# Nanobody variants against a Bacillales M10 metallopeptidase

The target was a peptidase M10 metallopeptidase domain-containing protein from Bacillales, and the sequence used may be one domain of it. The site covered several strands, a neighbouring helix and surrounding loops.

Target sequence: MLRKRAKFATGLFTVVASLSFLTTSAFADHLGGKWDVYNVIYEDINLTSKYSRVLWSAADEWNAISEINLSPADDETGYIAVKHQPKTEDYNLGRTGLYGLGMPYDEMGRLNRGPYASADLIIVRYTCDPLDTTDTIKTITHEFGHTLGLAHTSDTSIDSIMDKSDVFKVRIEGPTRYDRNELRALYD

Starting nanobody (VHH) sequence: DVQLVESGGGLVQAGGSLRLSCAASGFTYYPLVMYWGRQAPGKGREWVSGIRYFTGRTAYASSVKGRFTISRDNAKNTLYLQMNNLKPEDTALYYCARLVFPESFELSEYWGQGTQVTVSS

Folding the sequences together gives this model.
Amino acid sequence: MLRKRAKFATGLFTVVASLSFLTTSAFADHLGGKWDVYNVIYEDINLTSKYSRVLWSAADEWNAISEINLSPADDETGYIAVKHQPKTEDYNLGRTGLYGLGMPYDEMGRLNRGPYASADLIIVRYTCDPLDTTDTIKTITHEFGHTLGLAHTSDTSIDSIMDKSDVFKVRIEGPTRYDRNELRALYD
Amino acid sequence: DVQLVESGGGLVQAGGSLRLSCAASGFTYYPLVMYWGRQAPGKGREWVSGIRYFTGRTAYASSVKGRFTISRDNAKNTLYLQMNNLKPEDTALYYCARLVFPESFELSEYWGQGTQVTVSS
């Protein structure tokens, strides 16, 4: 789950599902669980064109790492539902500083437990509409990382697309060597 | 502050039906998952059914699949469980729960006090 540092707030708002798992799990940088298939199919569910046009680019950032493959659904239901919320809910999510949510579930619908059977990827238009193409792709790539089982890293000295503080740093162009190593460790 | 209040429990004969409701109030954040659990006397808590708030995708325990239906009414902030073809082994305290993601950077789980369902043979 990705939040930008608040431009007008006196504090930093960060949504950190992964810290709960880091304090209680052997997978310190992992949410808990993983996919047990190589091809993880995602579905564009009525995204507006800004996001629909870059969805494959954001997913493909992880495919360059080779341990798992994110691919779009072709007239079928995808494992990962990629969507917006209705306008009022989108606004209410966005005014808290939230850019997106990535939430994997097992077949029982339990969050952050494997084997994953499905995931929800929510793109918040209120916060994401002002972003340029590069930062839009970074946001969606970050949330795909969560749907693959990656947690936030809280160590700001590490360049990571899964950085909870500020993924929009210019030097972070996509998944880094650190991110590749974390994905490999999860899926080896 | 936050409340989850279950209703609709009671005594019913085997083969009968009940509809449980769970009214939520005081929450400032959207839930991730809303679900029903149950606890029979002398047994641990059992997860029964869940619905994901953002997508509406549902899941069921194998023991209730095909007999129970989870649903929600977002306008009323209410979660439902339609229970059909009830069996004596469905006798339990039924509670609703929410998994929420508040600004405090921590997943939080809230649950209600429960409503008793008793199925006579």

All structures and binding effects here came from computation, not measurement. Numbering ran sequentially along each chain rather than by an antibody scheme. Each round changed the binder, starting from the running best, and was compared with that design.

## CDR1 and CDR2 at the strands and helix

Round 1 tried L32W+R52K. The predicted effect on affinity was strongly detrimental. Binder R52 had formed a salt bridge with target D120, hydrogen-bonded to S118 and rested against Y105, while binder L32 had touched target M103. The variant could not be placed reliably. Lysine kept the charge but may have lacked arginine's reach and bonding geometry, though the bulky tryptophan could also have been responsible.

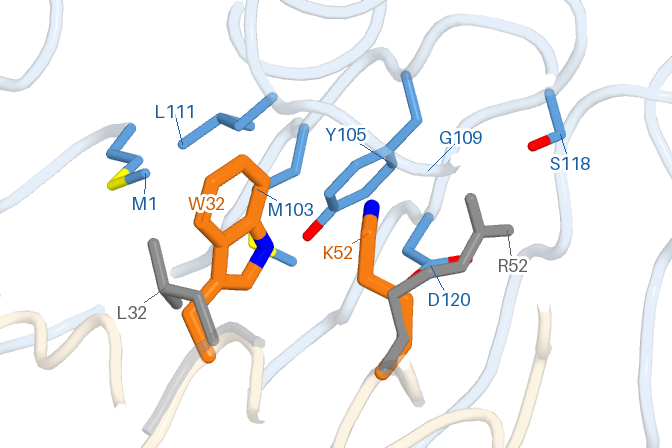
L32W+R52K laid onto the earlier pose near target M103, Y105, S118 and D120, with old side chains gray, new ones orange and target residues blue. Here and below, any dashes link polar atoms that lie close in one sampled model; only those that persist from model to model count as bonds in the text.

Round 2 gave the T55W+R57Q variant. The computed verdict was a severely impaired binder. Binder T55 had hydrogen-bonded to target D120, and binder R57 to the backbone of target G78 and Y79. No dependable pose emerged. Crowding near D120 and the loss of a long hydrogen-bond donor were both plausible causes.

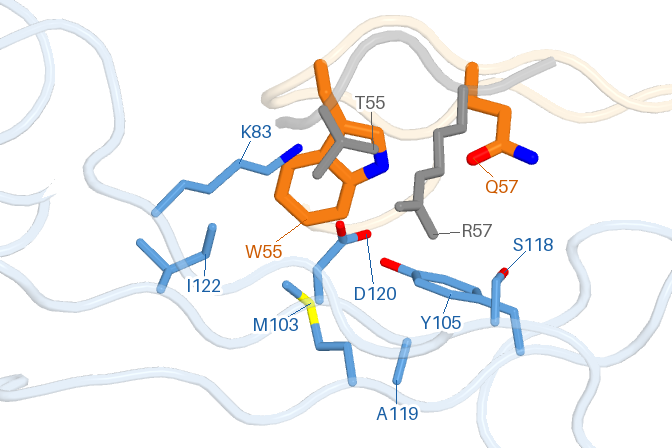
T55W+R57Q beside target K83, S118, D120 and I122.

In round 3, with Y30V, predicted binding improved over the running best. In CDR1, Y30 had lain against target E89, N92 and L93, with a hydrogen bond to N92. Valine met target Y91 and L93 instead, and in the shifted pose binder F27 gained a backbone hydrogen bond to Y91. The smaller side chain may have let the loop settle better beside the helix. Y30V was carried forward.

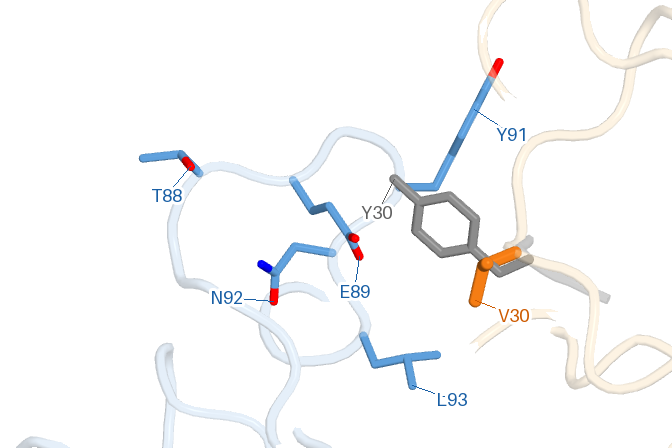
Y30V with target E89, Y91, N92 and L93.

## The three CDRs across the site

Round 4 introduced F105N+S108E in CDR3. The expected effect on affinity was highly detrimental. Binder F105 had leaned on target L98, whereas asparagine found no stable partner, and binder position 108 had none before or after. The pose moved, bringing binder F54 onto target M103 but breaking the F27 hydrogen bond and a salt bridge from binder R57 to target E43. The cost may therefore have arisen partly outside CDR3.

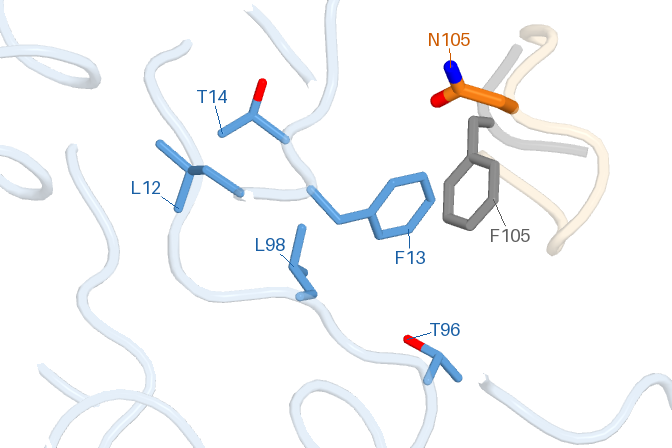
F105N with target F13, T14, T96 and L98.

Round 5 produced R57M+F101W, predicted to be a much poorer binder. Binder R57 had paired with target E43, bonded to the G78 and Y79 backbone and lain along A81. Binder F101 had touched target L98. The new pose was uncertain. Methionine could supply neither arginine's charge nor its hydrogen-bond donors, a likely cost that could not be separated from the tryptophan's effect.

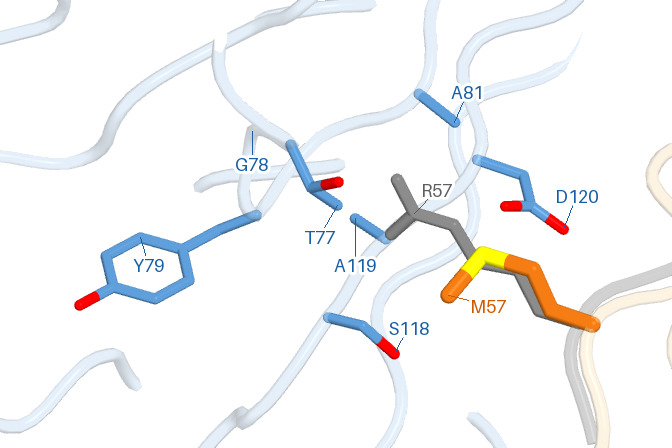
R57M laid onto the earlier pose near target G78, Y79 and A81.

In round 6, with T55G+R57Y, modelled binding deteriorated sharply. Glycine gave up the hydrogen bond to target D120 and only grazed K83. Tyrosine exchanged the arginine's polar network for a faint contact with target E107. The binder shifted, setting its P31 on target Y91 and its L32 on target L101, but these nonpolar gains apparently did not compensate.

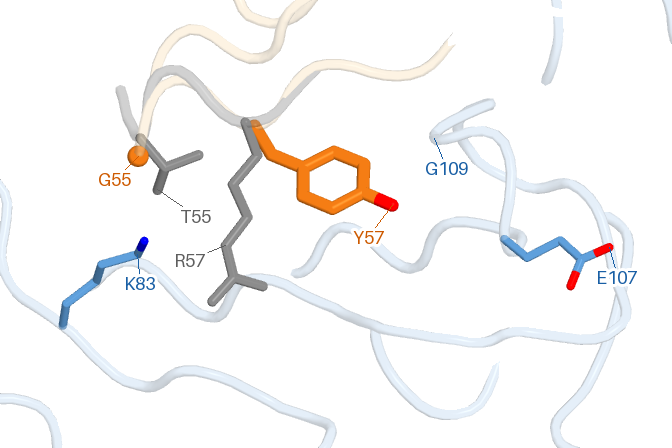
T55G+R57Y near target K83, E107 and G109, with the old binder laid onto the new pose.

Round 7 tested R52Y+F101V. The computed effect on affinity was a large loss. Binder R52 had engaged target Y105, S118 and D120, and binder F101 had met target L98. The variant's contacts could not be assigned with confidence. A neutral tyrosine could not keep the salt bridge, and the shorter valine may have given up packing too.

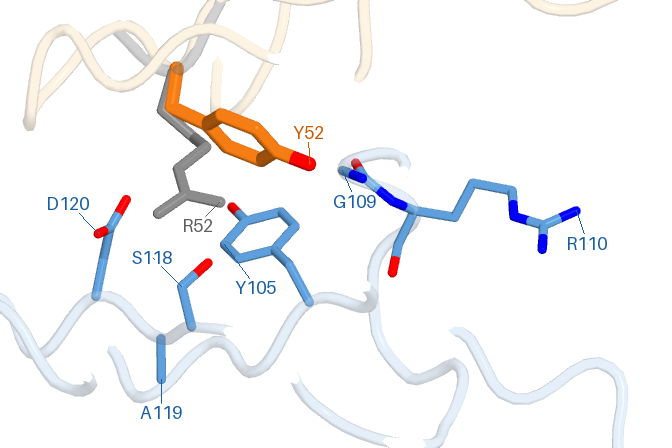
R52Y laid onto the earlier pose beside target Y105, S118 and D120.

Round 8 gave Y29G+R52G. The predicted verdict was a greatly weakened binder. The changes removed one side chain that had rested on target T96 and another that had bridged to target D120, leaving no trustworthy pose. Glycine may also have made both loops more flexible and costlier to order on binding.

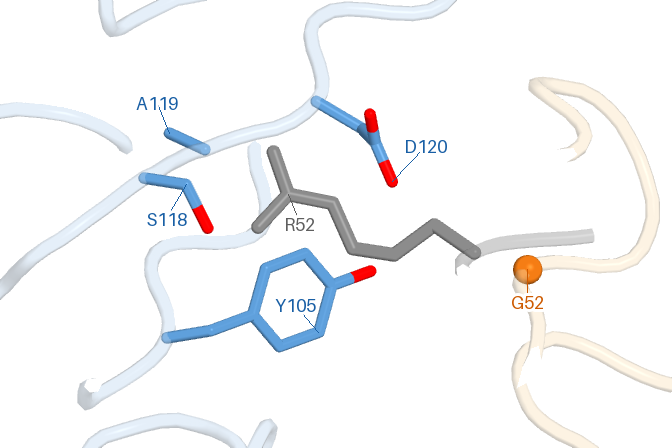
R52G with target Y105, S118, A119 and D120.

In round 9, with V33L+S108E, computed binding strengthened over the running best. Binder L33 contacted target Y105 as valine had, and binder position 108 still had no lasting partner. The pose shifted and the binder's F27 hydrogen bond disappeared. The longer leucine may have fitted the aromatic ring better, but the contacts did not explain the gain or assign it to either change. Both were carried forward.

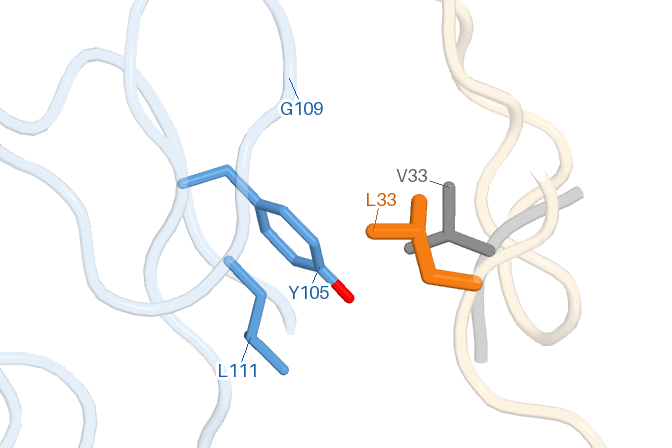
V33L beside target Y105, G109 and L111.

Round 10 tried R52H alone. The predicted effect on affinity was strongly detrimental. Where arginine had held target Y105, S118 and D120, histidine yielded no reliable placement. This single change isolated the importance of binder R52. Together with the lysine, tyrosine and glycine variants, it suggested a need for length, positive charge and several hydrogen-bond donors at once.

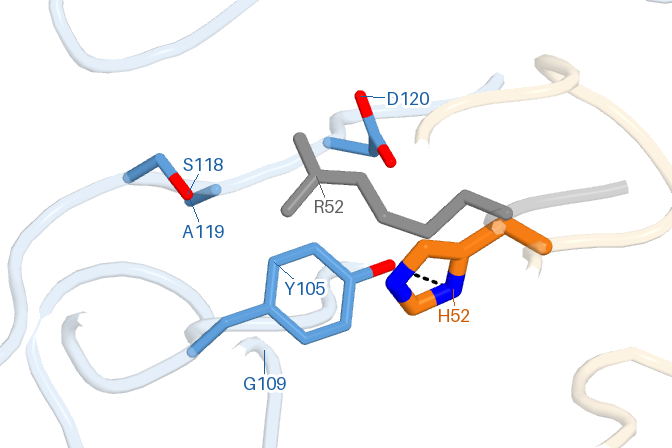
R52H with target Y105, S118 and D120.

## CDR3 and the target's N-terminal segment

Round 11 gave S104G+L107I. The modelled verdict was a roughly equivalent binder. Binder L107 had touched target L2 and K4 and shared a backbone hydrogen bond with R3, whereas isoleucine only brushed target K4 and L111. Binder position 104 stayed without a stable contact. As the pose moved, binder W111 reached target L2, possibly offsetting the loss. Neither change was kept.

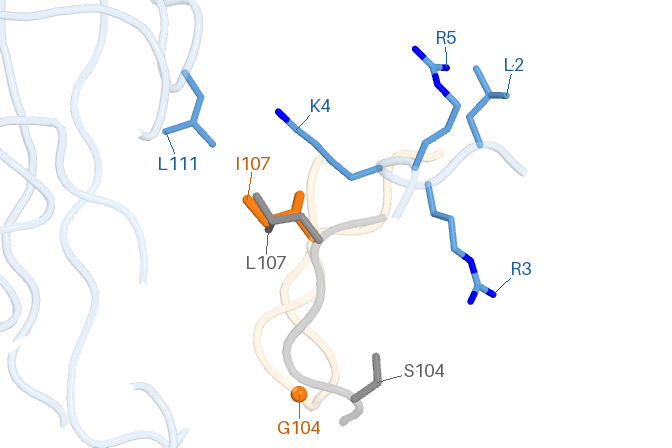
S104G+L107I near target L2, R3, K4 and L111.

In round 12, with F101L+P102D, expected binding improved. Binder F101 had rested on target L2 and L98, while in the shifted pose leucine only skimmed target L98 and L101. Binder P102 had lacked a partner, and aspartate came lightly against target R5 and K7. Attraction to these basic residues may have helped, although such faint contacts could not establish the cause. The pair entered the running best.

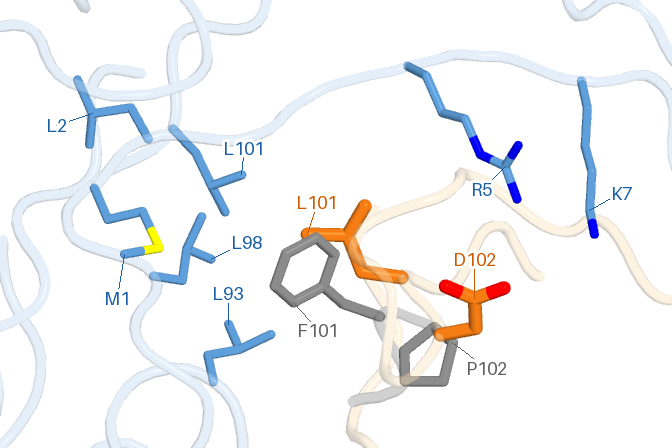
F101L+P102D with target L2, R5, K7, L98 and L101.

Round 13 tested Y53F+F105G. Little or no effect on affinity was expected. Binder position 53 went from no stable contact to a slight one with target Q85. Binder F105 had covered target T96, G97 and L98, while glycine scarcely reached target R3. Binder R45 and Y95 gained hydrogen bonds to the backbone of target S18 and L19, respectively, perhaps balancing the missing ring. The running best stayed unchanged.

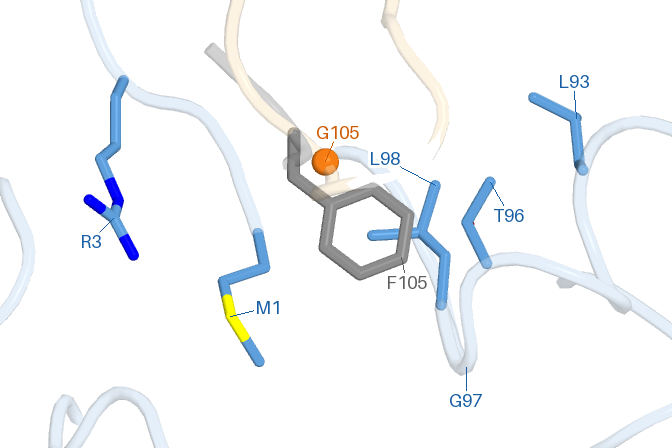
F105G with target R3, T96, G97 and L98.

## CDR2 and CDR1 from the strands to the helix

Round 14 gave R57W. The computed verdict was a severely impaired binder. Tryptophan lay against target S118 in place of arginine's contacts with E43, G78, Y79 and A81. The pose shifted, separating binder L33 from target Y105 and costing binder W47 its hydrogen bond to target M108 and its contact with G109. This isolated change suggested that R57's polar network helped position the wider interface.

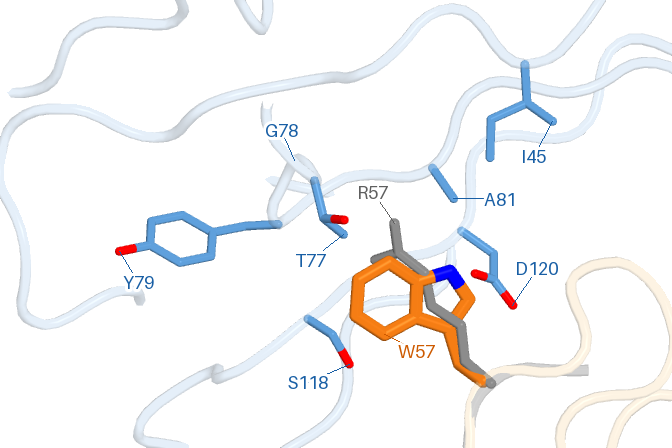
R57W beside target G78, Y79, A81 and S118.

In round 15, with F54E+E108V, predicted binding fell far below the running best. Binder F54 had nestled among target Q85, L93 and I122, with backbone hydrogen bonds to K83 and Q85. Binder E108 had by then formed a salt bridge with target K7. The variant found no convincing pose. Placing a charge in a largely nonpolar patch and removing that bridge could each have contributed.

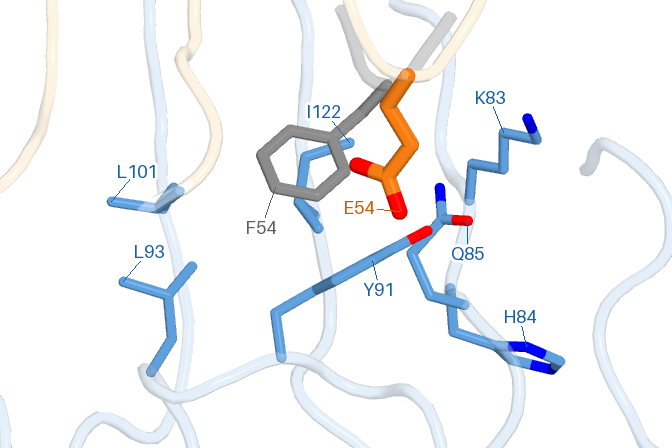
F54E laid onto the earlier pose near target K83, Q85, L93 and I122.

Round 16 tried Y29L+F54Y. The modelled effect on affinity was detrimental. Binder Y54 still contacted target Q85, L93 and I122 but lacked both backbone hydrogen bonds, and binder L29 lost tyrosine's light touch on target L93 and T96. The shifted binder gained contacts with target A6 and L101 but gave up packing at S20 and F21. The added hydroxyl may have displaced CDR2, though its effect was not isolated.

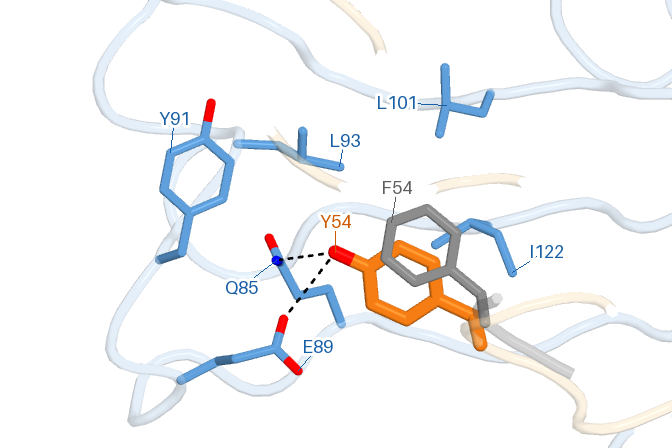
F54Y with target Q85, L93, L101 and I122.

Round 17 gave V30W, predicted to be a weaker binder. Binder V30 had no persistent contact by this stage, and tryptophan reached target L93. However, the pose moved, and binder F54 lost its backbone hydrogen bond to target Q85 while binder E109 lost its packing against target S20. As with the original tyrosine, a large ring here seemed to disturb the fit elsewhere.

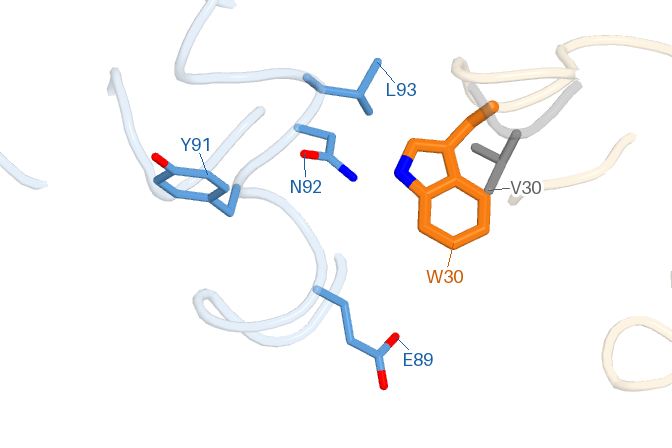
V30W beside target E89, Y91, N92 and L93.

## The whole interface

The best design overall carried Y30V+V33L+F101L+P102D+S108E. It was predicted to bind far better than the start, and its interface was modelled with confidence.

Final sequence: DVQLVESGGGLVQAGGSLRLSCAASGFTYVPLLMYWGRQAPGKGREWVSGIRYFTGRTAYASSVKGRFTISRDNAKNTLYLQMNNLKPEDTALYYCARLVLDESFELEEYWGQGTQVTVSS

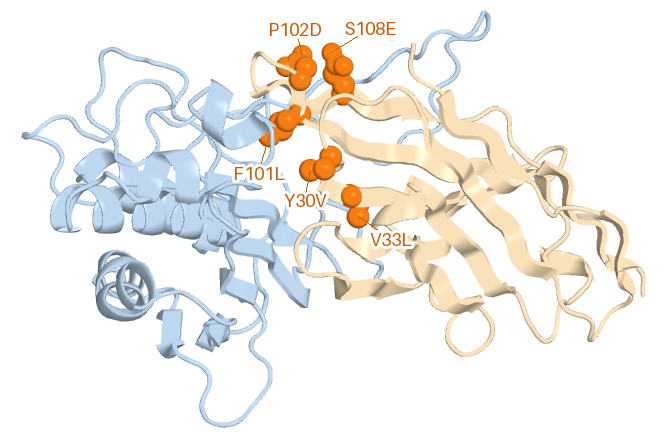
The final complex, with the target pale blue, the binder pale orange and the side chains that differ from the start as orange spheres.

The predictions favored a binder anchored through CDR2. They called for arginine at 52, facing target D120, S118 and Y105, and arginine at 57, facing target E43 and the G78 and Y79 backbone. Paired changes also supported, less directly, phenylalanine at 54 against target L93 and I122, and a small hydrogen-bonding threonine at 55 beside target D120.

Around that core, the favored design set binder L32 and L33 on target M103 and Y105, and framework W47 on target F21 and the M108 loop. CDR3 tolerated more variation. Its preferred form combined leucine at 101 with acidic residues at 102 and 108 near target R5 and K7, although none was tested alone. The predictions favored a compact side chain at binder position 30, and argued against large rings there, added polarity at 54 and, above all, replacing R52 or R57.